Walking a nanobody across a helical face of a TauD/TfdA-like protein

The target is a TauD/TfdA-like domain-containing protein from leotiomyceta, a large group of fungi. The sequence shown may be only one domain of it. Proteins of this family are typically iron-dependent oxygenases.

Target sequence: MSSLLTQIRTHGFCFIDAMPATPEATESLLKSIGPIRETHYGGFYDFTSDLSLKDTAYTSEALEPHTDNTYFTEPAGLQALHMLSHTEGTGGESSLVDGFNAATQLYVEDRDAYIVLAEMGVYAHASGNEGISIQPSHAFPTLNHDPEGGYLTQVRWNNADRAGIAADLKDVERWYDAAAKFDAILNDPKNVYWFRLQPGCMVIFDNWRVLHGRASFTGKRRMCGGYIPRDDFISKYRSVALEKEDVAFSTVTG

The binder is a nanobody, a single antibody domain that meets its target mainly through three loops, CDR1, CDR2 and CDR3. Residues are numbered sequentially along each chain, not by an antibody scheme.

Starting nanobody: QVQLVESGGGLAKPGGSLRLSCVATGTNFKIRVGGWYRQAPGKDRELVAEIFASGLIFYADSVKGRFTISRDDAKNAVYLQMSDLKSEDTAVYYCNIYVRIYSGFLFSLLDYWGQGTRVTVSS

The predicted pose of the binder on its target:
């Protein structure tokens, strides 16, 4: 536990090898960190996508780098993914991008773009199942900082969930110009870590820091996973990875 | 409209100190980012230091440990304390600020530049 959470806090993600390739083992591991988040899409998920038809027009489209749950006031702190099987097809490689490193590159390459993404709030919404509409309590910047310490704490990036910006029209254009530069950095091959999930190997990542994506795929792909709330993740880390004195100090600084 | 008044430049000797001030005036605005740039003759304008409302601070490597940026939101001011001045610090210094300006429920994020204040460091 301590090693797992320390790796995630340090690097943004961790792999867990040699585990049973079952939803029960995956769910049990997540519950050992904290309560699995329940949403209008459910809690722990176990889902099979079946794209094994001969018509290649039914391939699952690639997912660009993004963070999940931007339509909530508090996006999930951790996301876990475990591919239980992939048969009768190919593709589906996973990608990770360090959003904090990408933000640093943006600042170096275009300081104005960083400021725009840090200072302009963006609304989000879920366009999920019929009759479901979810919006956060207010607009949030793409790049969120601790108001006292000034350090970057969260990246919110999801092109599919983006709604409007309550700003003058030329500031809206300025935001999209900045967003395009950040998007280019997130999609730069040198910033993208590609890997293929395997049965018995699970990935867990910090959804406030790490952006994730996926290559297109065909065939039958069974995935399980879930979310852990941010405060449960951070509180568990403090309790198992830090000395008692360090825990007291970390609750003042985060 | 926001206007910037820069002050504190002038002549200094090597090892000396100067304090630059940038005061913003206007209505219905908040300073989000304040910064100082400089441009020496025949060179490009370079960022010297900046400070965010969040407390994030950046310094150019050439001034780390010698210059200190600060802000006073009550006075709408951004300051650059320059110490241990060197001849290489000779330049025109420009204040740059980003402000949020409110009009009803909408905001604008605008950046403003000062006219520049000359700093000369010579023996």
């Amino acid at each position: 536990m301590s090693s797992l959470l320390t790796q995630i806090r340090t690097h943004g993600f961790c792999f867990i090898d040699a585990m049973p390739a079952t939803p029960e083992a995956t769910e049990s591991l997540l519950k050992s960190i904290g309560p699995i988040r329940e949403t209008h899409y459910g809690g722990f998920y176990d889902f099979t996508s079946d794209l094994s038809l001969k018509d290649t027009a039914y391939t699952s489209e690639a997912l660009e780098p993004h963070t999940d749950n931007t339509y909530f006031t508090e996006p999930a702190g951790l996301q876990a993914l475990h591919m239980l099987s992939h048969t009768e097809g190919t593709g589906g490689e996973s990608s990770l991008v360090d959003g904090f490193n990408a933000a640093t590159q943006l600042y170096v390459e275009d300081r104005d773009a960083y400021i725009v993404l840090a200072e302009m709030g963006v609304y989000a919404h879920a366009s999920g199942n019929e009759g479901i509409s979810i919006q956060p309590s207010h607009a949030f910047p793409t790049l969120n900082h601790d108001p006292e310490g000034g350090y970057l704490t969260q990246v919110r990036w999801n092109n599919a969930d983006r709604a409007g910006i309550a700003a003058d029209l030329k500031d809206v254009e300025r935001w999209y110009d900045a967003a395009a530069k950040f998007d280019a950095i997130l999609n730069d091959p040198k910033n993208v870590y590609w890997f293929r999930l395997q049965p018995g190997c699970m990935v867990i990542f910090d959804n406030w820091r790490v952006l994730h994506g996926r290559a297109s795929f065909t065939g039958k792909r069974r995935m399980c996973g879930g979310y852990i709330p941010r405060d449960d993740f951070i509180s568990k880390y403090r309790s198992v990875a830090l000395e008692k004195e360090d825990v007291a100090f970390s609750t003042v600084t985060g | 409209q926001v206007q910037l008044v820069e002050s504190g430049g002038g002549l200094a000797k090597p090892g000396g100190s100067l304090r630059l001030s940038c005061v913003a005036t206007g209505t219905n605005f908040k300073i989000r980012v304040g910064g100082w740039y400089r441009q020496a003759p025949g060179k490009d304008r370079e960022l010297v230091a900046e400070i965010f409302a969040s407390g994030l601070i950046f310094y150019a490597d050439s001034v780390k440990g010698r210059f200190t940026i600060s802000r006073d939101d009550a006075k709408n001011a951004v300051y650059l304390q320059m110490s241990d001045l060197k001849s290489e610090d000779t330049a025109v210094y420009y204040c740059n600020i980003y402000v949020r300006i409110y009009s009803g429920f909408l905001f604008s994020l605008l950046d403003y530049w000062g006219q520049g204040t000359r700093v000369t460091v010579s023996s």

Both the complexes and the binding outcomes described here are computed from models; nothing has been measured in the laboratory.

In its modelled pose, the starting design sits on target helices around Tyr107 to Glu119 and Lys170 to Arg174, and on nearby loops. Three charged pairs frame the contact: binder Arg32 with target Glu119, binder Glu50 with target Arg111, and binder Asp111 with target Arg174. Between them lies a greasy patch. Binder Val33 and Phe52 rest on target Ile115, while Leu109 covers Val116 and Met120. Binder Tyr98 touches Ile115 and also hydrogen-bonds to Asp112. Each mutant below is built on the best design so far and compared with it.

1. The first mutation is Arg100Gln, in CDR3, and it is expected to weaken the complex with the target by a large margin. In the starting design, the Arg100 side chain hydrogen-bonds to the backbone of target Glu119. With Gln100, the model no longer settles on a reliable placement, so there are no new contacts to read. Glutamine is polar but uncharged, so a likely reason is the loss of positive charge beside an acidic residue. The starting design remains the one to build on.

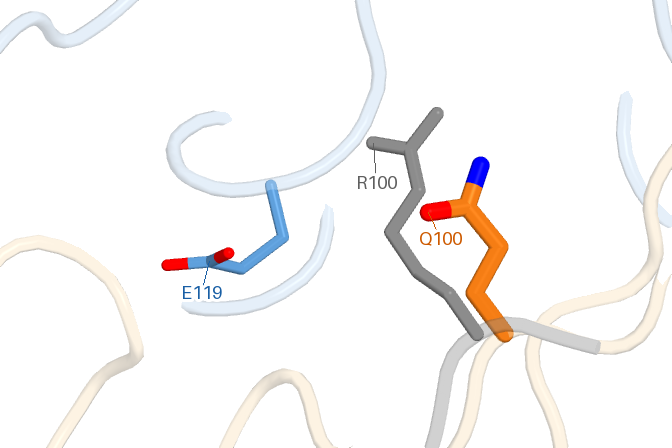
Arg100Gln beside target Glu119, with the old side chain in gray, the new one in orange and the target residue in blue. Only one of the repeated predictions is pictured each time, with dashes for its possible hydrogen bonds; a bond that most other predictions lack is treated as absent in the text.

2. The next mutation is Arg32Asn, in CDR1. When it is introduced into the best design so far, predicted binding to the target declines sharply. Arg32 lies against target Glu119 and forms a salt bridge with it. The model finds no dependable pose for the Asn32 mutant. Asparagine is shorter and neutral, so it cannot replace that salt bridge, which probably accounts for much of the loss. Arg32 stays.

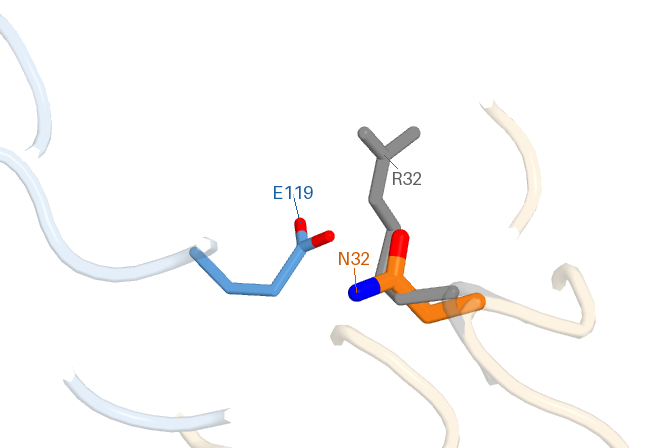
Arg32Asn in CDR1, shown with target Glu119.

3. Phe105Asp replaces a large aromatic residue in CDR3 with a small acidic one. For this mutant, we'd expect binding to be on par with that of the best design so far. Phe105 only grazes target Ala166, and Asp105 does the same. Elsewhere, binder Leu109 loses its contact with target Met120, with no clear effect on the prediction. A side chain that contributes so little contact probably has little to lose when it changes. The mutation is not carried forward.

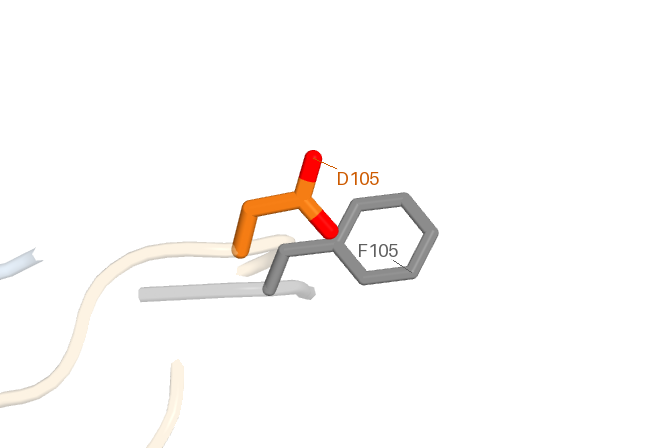
Phe105Asp in CDR3, at a position with no target residue close enough to be drawn.

4. Leu109Ile exchanges one greasy side chain for another of the same size but different branching. After this mutation, the binder is predicted to hold on to the target far more loosely than the best design so far does. Leu109 packs against target Val116, Glu119 and Met120, and its backbone hydrogen-bonds to Asp171 and Arg174. For Ile109, the model gives no trustworthy pose. Since greasiness is preserved, side-chain shape is the likelier culprit, though the contacts cannot prove it. Leu109 is kept.

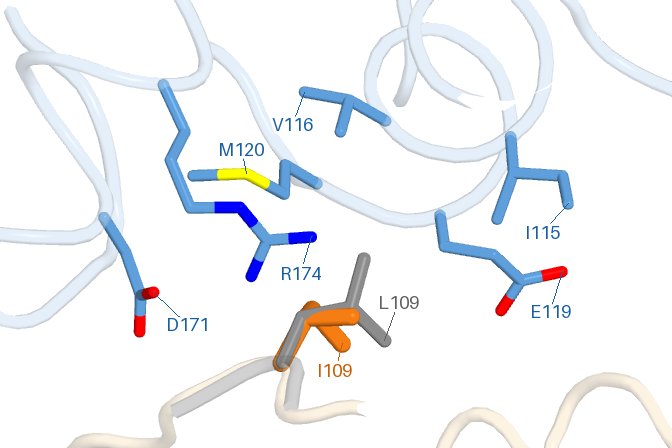
Leu109Ile in CDR3, with target Ile115, Val116, Glu119, Met120, Asp171 and Arg174.

5. Leu56Phe, in CDR2, is expected to strengthen the complex with the target. Leu56 rests on target Gly150. Phe56 instead reaches Tyr107, Tyr114 and His145, and nearby Val33 and Ser54 pick up contacts with Glu119 and His145. Leu109 gives up its contact with Glu119. An aromatic ring suits a neighborhood containing two tyrosines and a histidine, which plausibly explains the gain. Phe56 is carried forward, making this the best design so far.

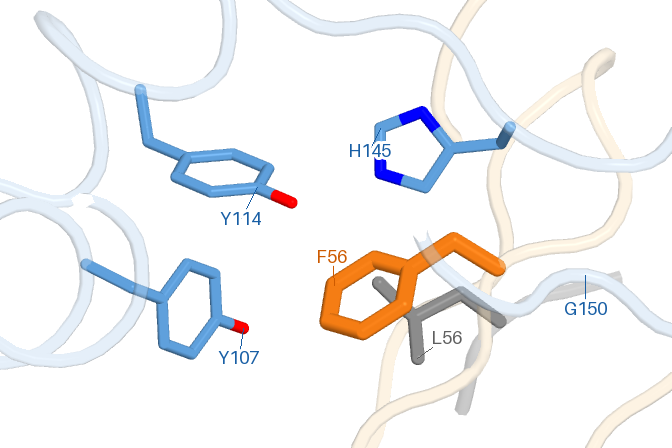
Leu56Phe in CDR2, with target Tyr107, Tyr114, His145 and Gly150.

6. Phe52Trp/Phe107Trp enlarges an aromatic side chain in CDR2 and another in CDR3. When the pair is introduced into the best design so far, predicted binding to the target improves. Trp52 keeps the contacts of Phe52 with target Tyr114, Ile115 and Ala118. Trp107 stays on Met120 but gives up contacts with Ala166 and Ala167, along with backbone hydrogen bonds to Ala166 and Asp168. Meanwhile, binder Arg100 gains a salt bridge with Glu119, and Leu47 reaches Arg111. Phe56 shifts from His145 back to Gly150. The added salt bridge may help, but the two mutations arrive together, so neither can be credited alone. Both are carried forward.

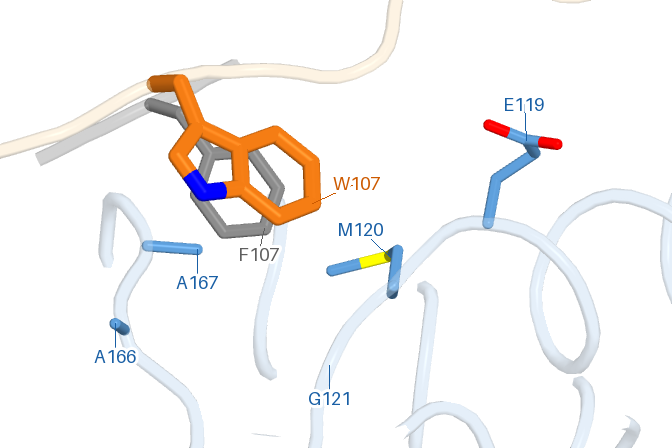
Phe107Trp, one of the two mutations in this mutant, with target Glu119, Met120, Gly121, Ala166 and Ala167.

7. Ser108Arg places a long, positively charged side chain in CDR3. For this mutant, we'd expect binding to be stronger than that of the best design so far. Ser108 makes a single hydrogen bond to target Asp171. Arg108 forms a salt bridge with Asp171 and also lies against Asp168. A positive charge facing two acidic residues is a natural match, and this probably underlies the improvement. Arg108 joins the best design so far.

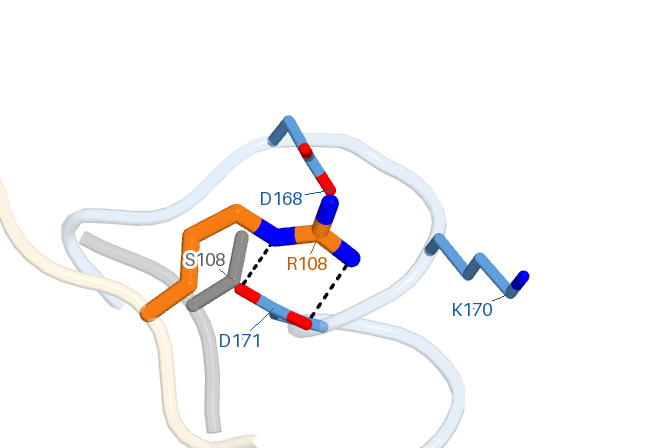
Ser108Arg in CDR3, with target Asp168, Lys170 and Asp171.

8. Ser54Asp/Leu109Tyr changes one residue in CDR2 and one in CDR3. After this double mutation, the binder is predicted to hold on to the target much more loosely than the best design so far does. Ser54 only skims the target loop from Asp146 to Gly150, whereas Leu109 packs on Val116 and Glu119 and makes a backbone hydrogen bond to Arg174. No reliable pose emerges for the mutant. Asp54 brings negative charge near the acidic Asp146 and Glu148, which may be unfavorable, but Tyr109 could equally be responsible. Neither mutation is kept.

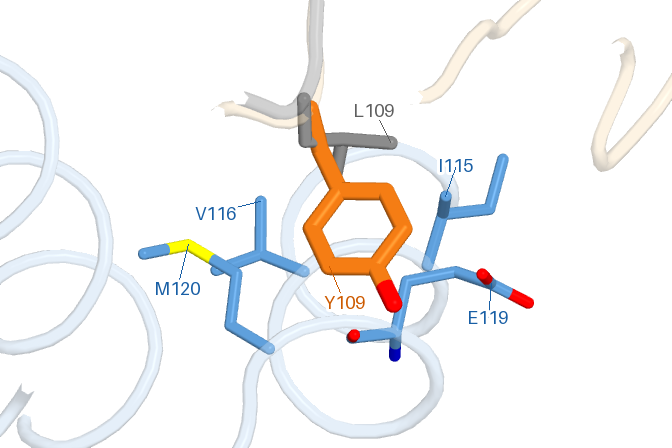
Leu109Tyr, one of the two mutations in this mutant, laid onto the earlier design's pose with target Ile115, Val116, Glu119 and Met120.

9. Asp111Glu lengthens an acidic side chain in CDR3 without changing its charge. It is expected to leave the complex with the target essentially unchanged. Asp111 forms a salt bridge with target Arg174, although it also sits near the like-charged Asp112. Glu111 remains close to Asp112 but loses the salt bridge, and binder Arg108 now comes near Arg174. These contacts alone would suggest a loss, so they do not explain the even result. Asp111 stays in the design.

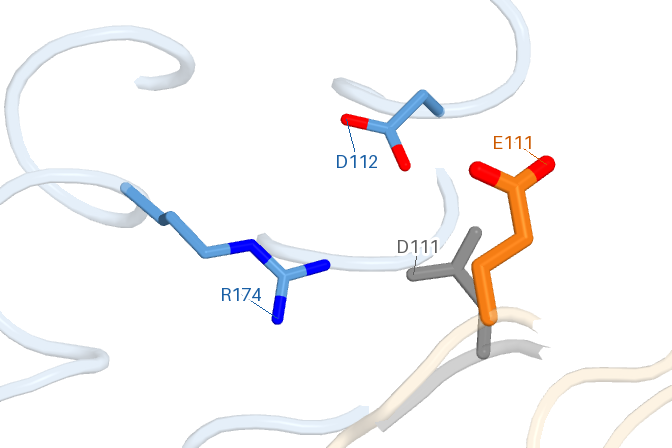
Asp111Glu in CDR3, with target Asp112 and Arg174.

10. Val33Leu/Tyr98Asn alters two neighbors on the same greasy patch. When the pair is introduced into the best design so far, predicted binding to the target declines severely. Val33 packs on target Ile115. Tyr98 packs there too, and hydrogen-bonds to Asp112. The model cannot place the mutant with confidence. Asn98 is small and polar, a poor substitute for an aromatic ring against isoleucine, but this mutant cannot separate its effect from that of Leu33. Both original residues remain.

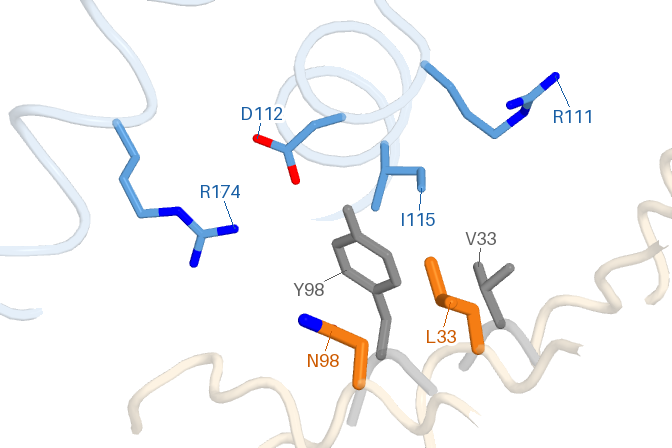
Val33Leu/Tyr98Asn, with target Arg111, Asp112, Ile115 and Arg174.

11. Val33Phe tests a much larger side chain at the CDR1 position. For this mutant, we'd expect binding to be weaker than that of the best design so far. Phe33 keeps the contact with target Ile115 and adds one with Glu119. Its surroundings suffer, however: Trp52 leaves Ile115 and Ala118 for His145, and Arg100 loses its hydrogen bond to the backbone of Glu119. The bulkier ring probably crowds its neighbors, costing more than it adds. Val33 is retained.

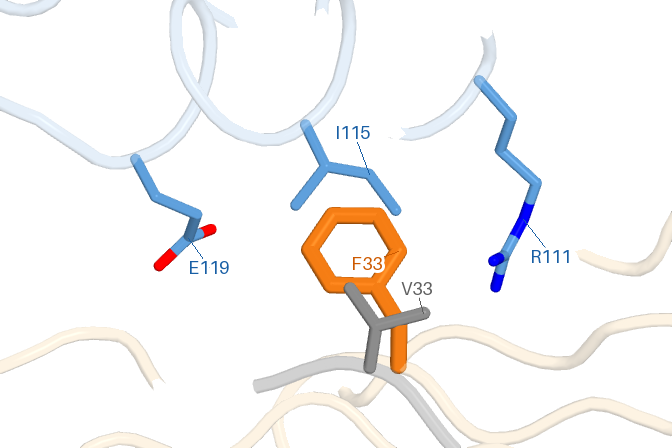
Val33Phe in CDR1, with target Arg111, Ile115 and Glu119.

12. Tyr98Leu changes position 98 on its own. After this mutation, the binder is predicted to hold on to the target far more loosely than the best design so far does. Tyr98 combines packing on target Ile115 with a hydrogen bond to Asp112. With Leu98, the modelled pose is no longer dependable. Leucine can offer greasy contact but has no side-chain group for hydrogen bonding, so the lost polar contact is a reasonable suspect. Tyr98 stays.

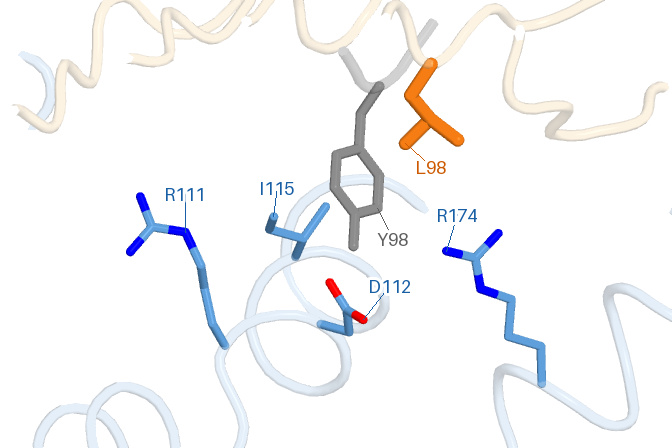
Tyr98Leu in CDR3, with target Arg111, Asp112, Ile115 and Arg174.

13. Tyr102Arg swaps an aromatic residue for a charged one in CDR3. It is expected to strengthen the complex with the target. Neither Tyr102 nor Arg102 makes a lasting contact with the target. The visible changes are next door, where Ser103 gains a hydrogen bond to Asp168 and Leu106 packs on Ala167. Any benefit may therefore be indirect, through the loop, but the contacts do not settle how. Arg102 is carried forward into the best design so far.

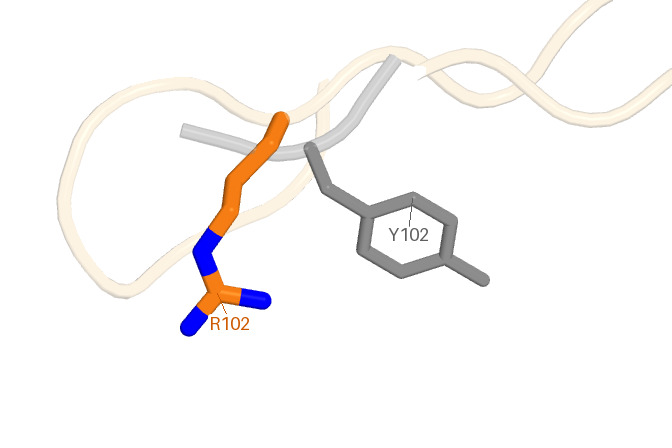
Tyr102Arg in CDR3, at a position with no target residue close enough to be drawn.

14. Trp52Ile replaces the large aromatic residue in CDR2 with a smaller, greasy one. When it is introduced into the best design so far, predicted binding to the target declines. Trp52 spans target Tyr114, Ile115 and Ala118, while Ile52 reaches only Tyr114. Binder Leu47 and Leu109 also lose contacts, with Arg111 and Val116 respectively. The smaller side chain probably leaves part of the patch uncovered. Trp52 stays.

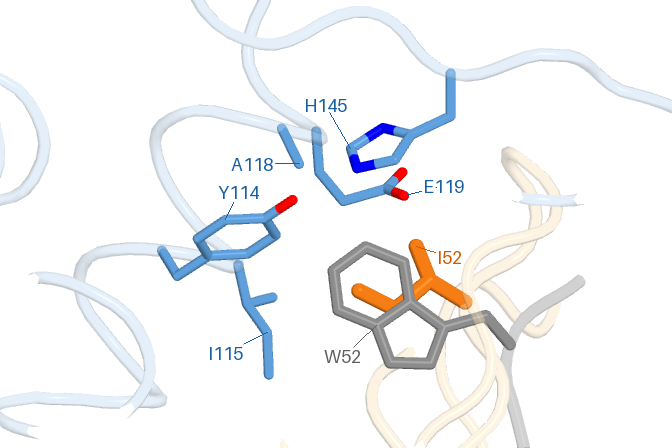
Trp52Ile in CDR2, with target Tyr114, Ile115, Ala118, Glu119 and His145.

The best design overall is therefore the Tyr102Arg mutant, which also carries Phe52Trp, Leu56Phe, Phe107Trp and Ser108Arg. It is predicted to bind far better than the starting nanobody.

Final nanobody: QVQLVESGGGLAKPGGSLRLSCVATGTNFKIRVGGWYRQAPGKDRELVAEIWASGFIFYADSVKGRFTISRDDAKNAVYLQMSDLKSEDTAVYYCNIYVRIRSGFLWRLLDYWGQGTRVTVSS

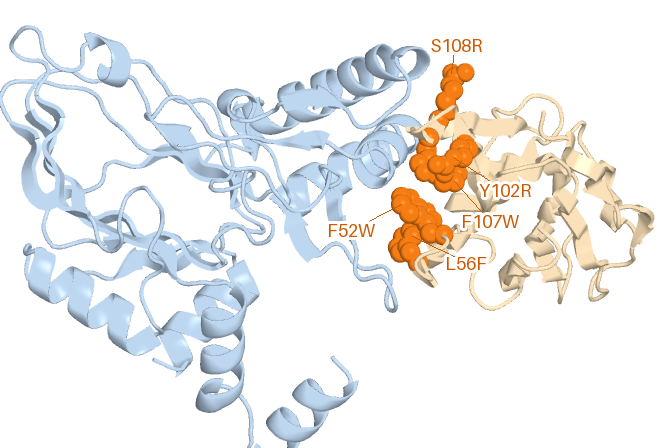
The whole final complex, with the target in pale blue, the binder in pale orange and the side chains that differ from the start as orange spheres.

What does this target want from a binder? The predictions favor positive charge opposite its acidic residues: arginine at binder positions 32 and 100 near Glu119, and at 108 near Asp171. Losing the arginine at 32 or 100 is costly in the models. Around Ile115, they favor a compact valine at 33 and a tyrosine at 98, which can both pack and hydrogen-bond. Phenylalanine at 33 is too much, while leucine there is tested only alongside a change at 98, so its own effect is unknown.

Position 109 calls for leucine; even isoleucine fares badly, and tyrosine fails in a pair that leaves its share of the blame unclear. In CDR2, an aromatic residue suits position 56, and tryptophan at 52 is preferred to isoleucine. Whether tryptophan beats the original phenylalanine at 52 or 107 remains open, because those two mutations came together. Arginine at 102 is favored for reasons the contacts leave unclear. Positions 105 and 111 tolerate the single changes tried, so they are less promising places to seek gains. Above all, avoid removing charge beside Glu119, crowding position 33, or giving up the tyrosine at 98.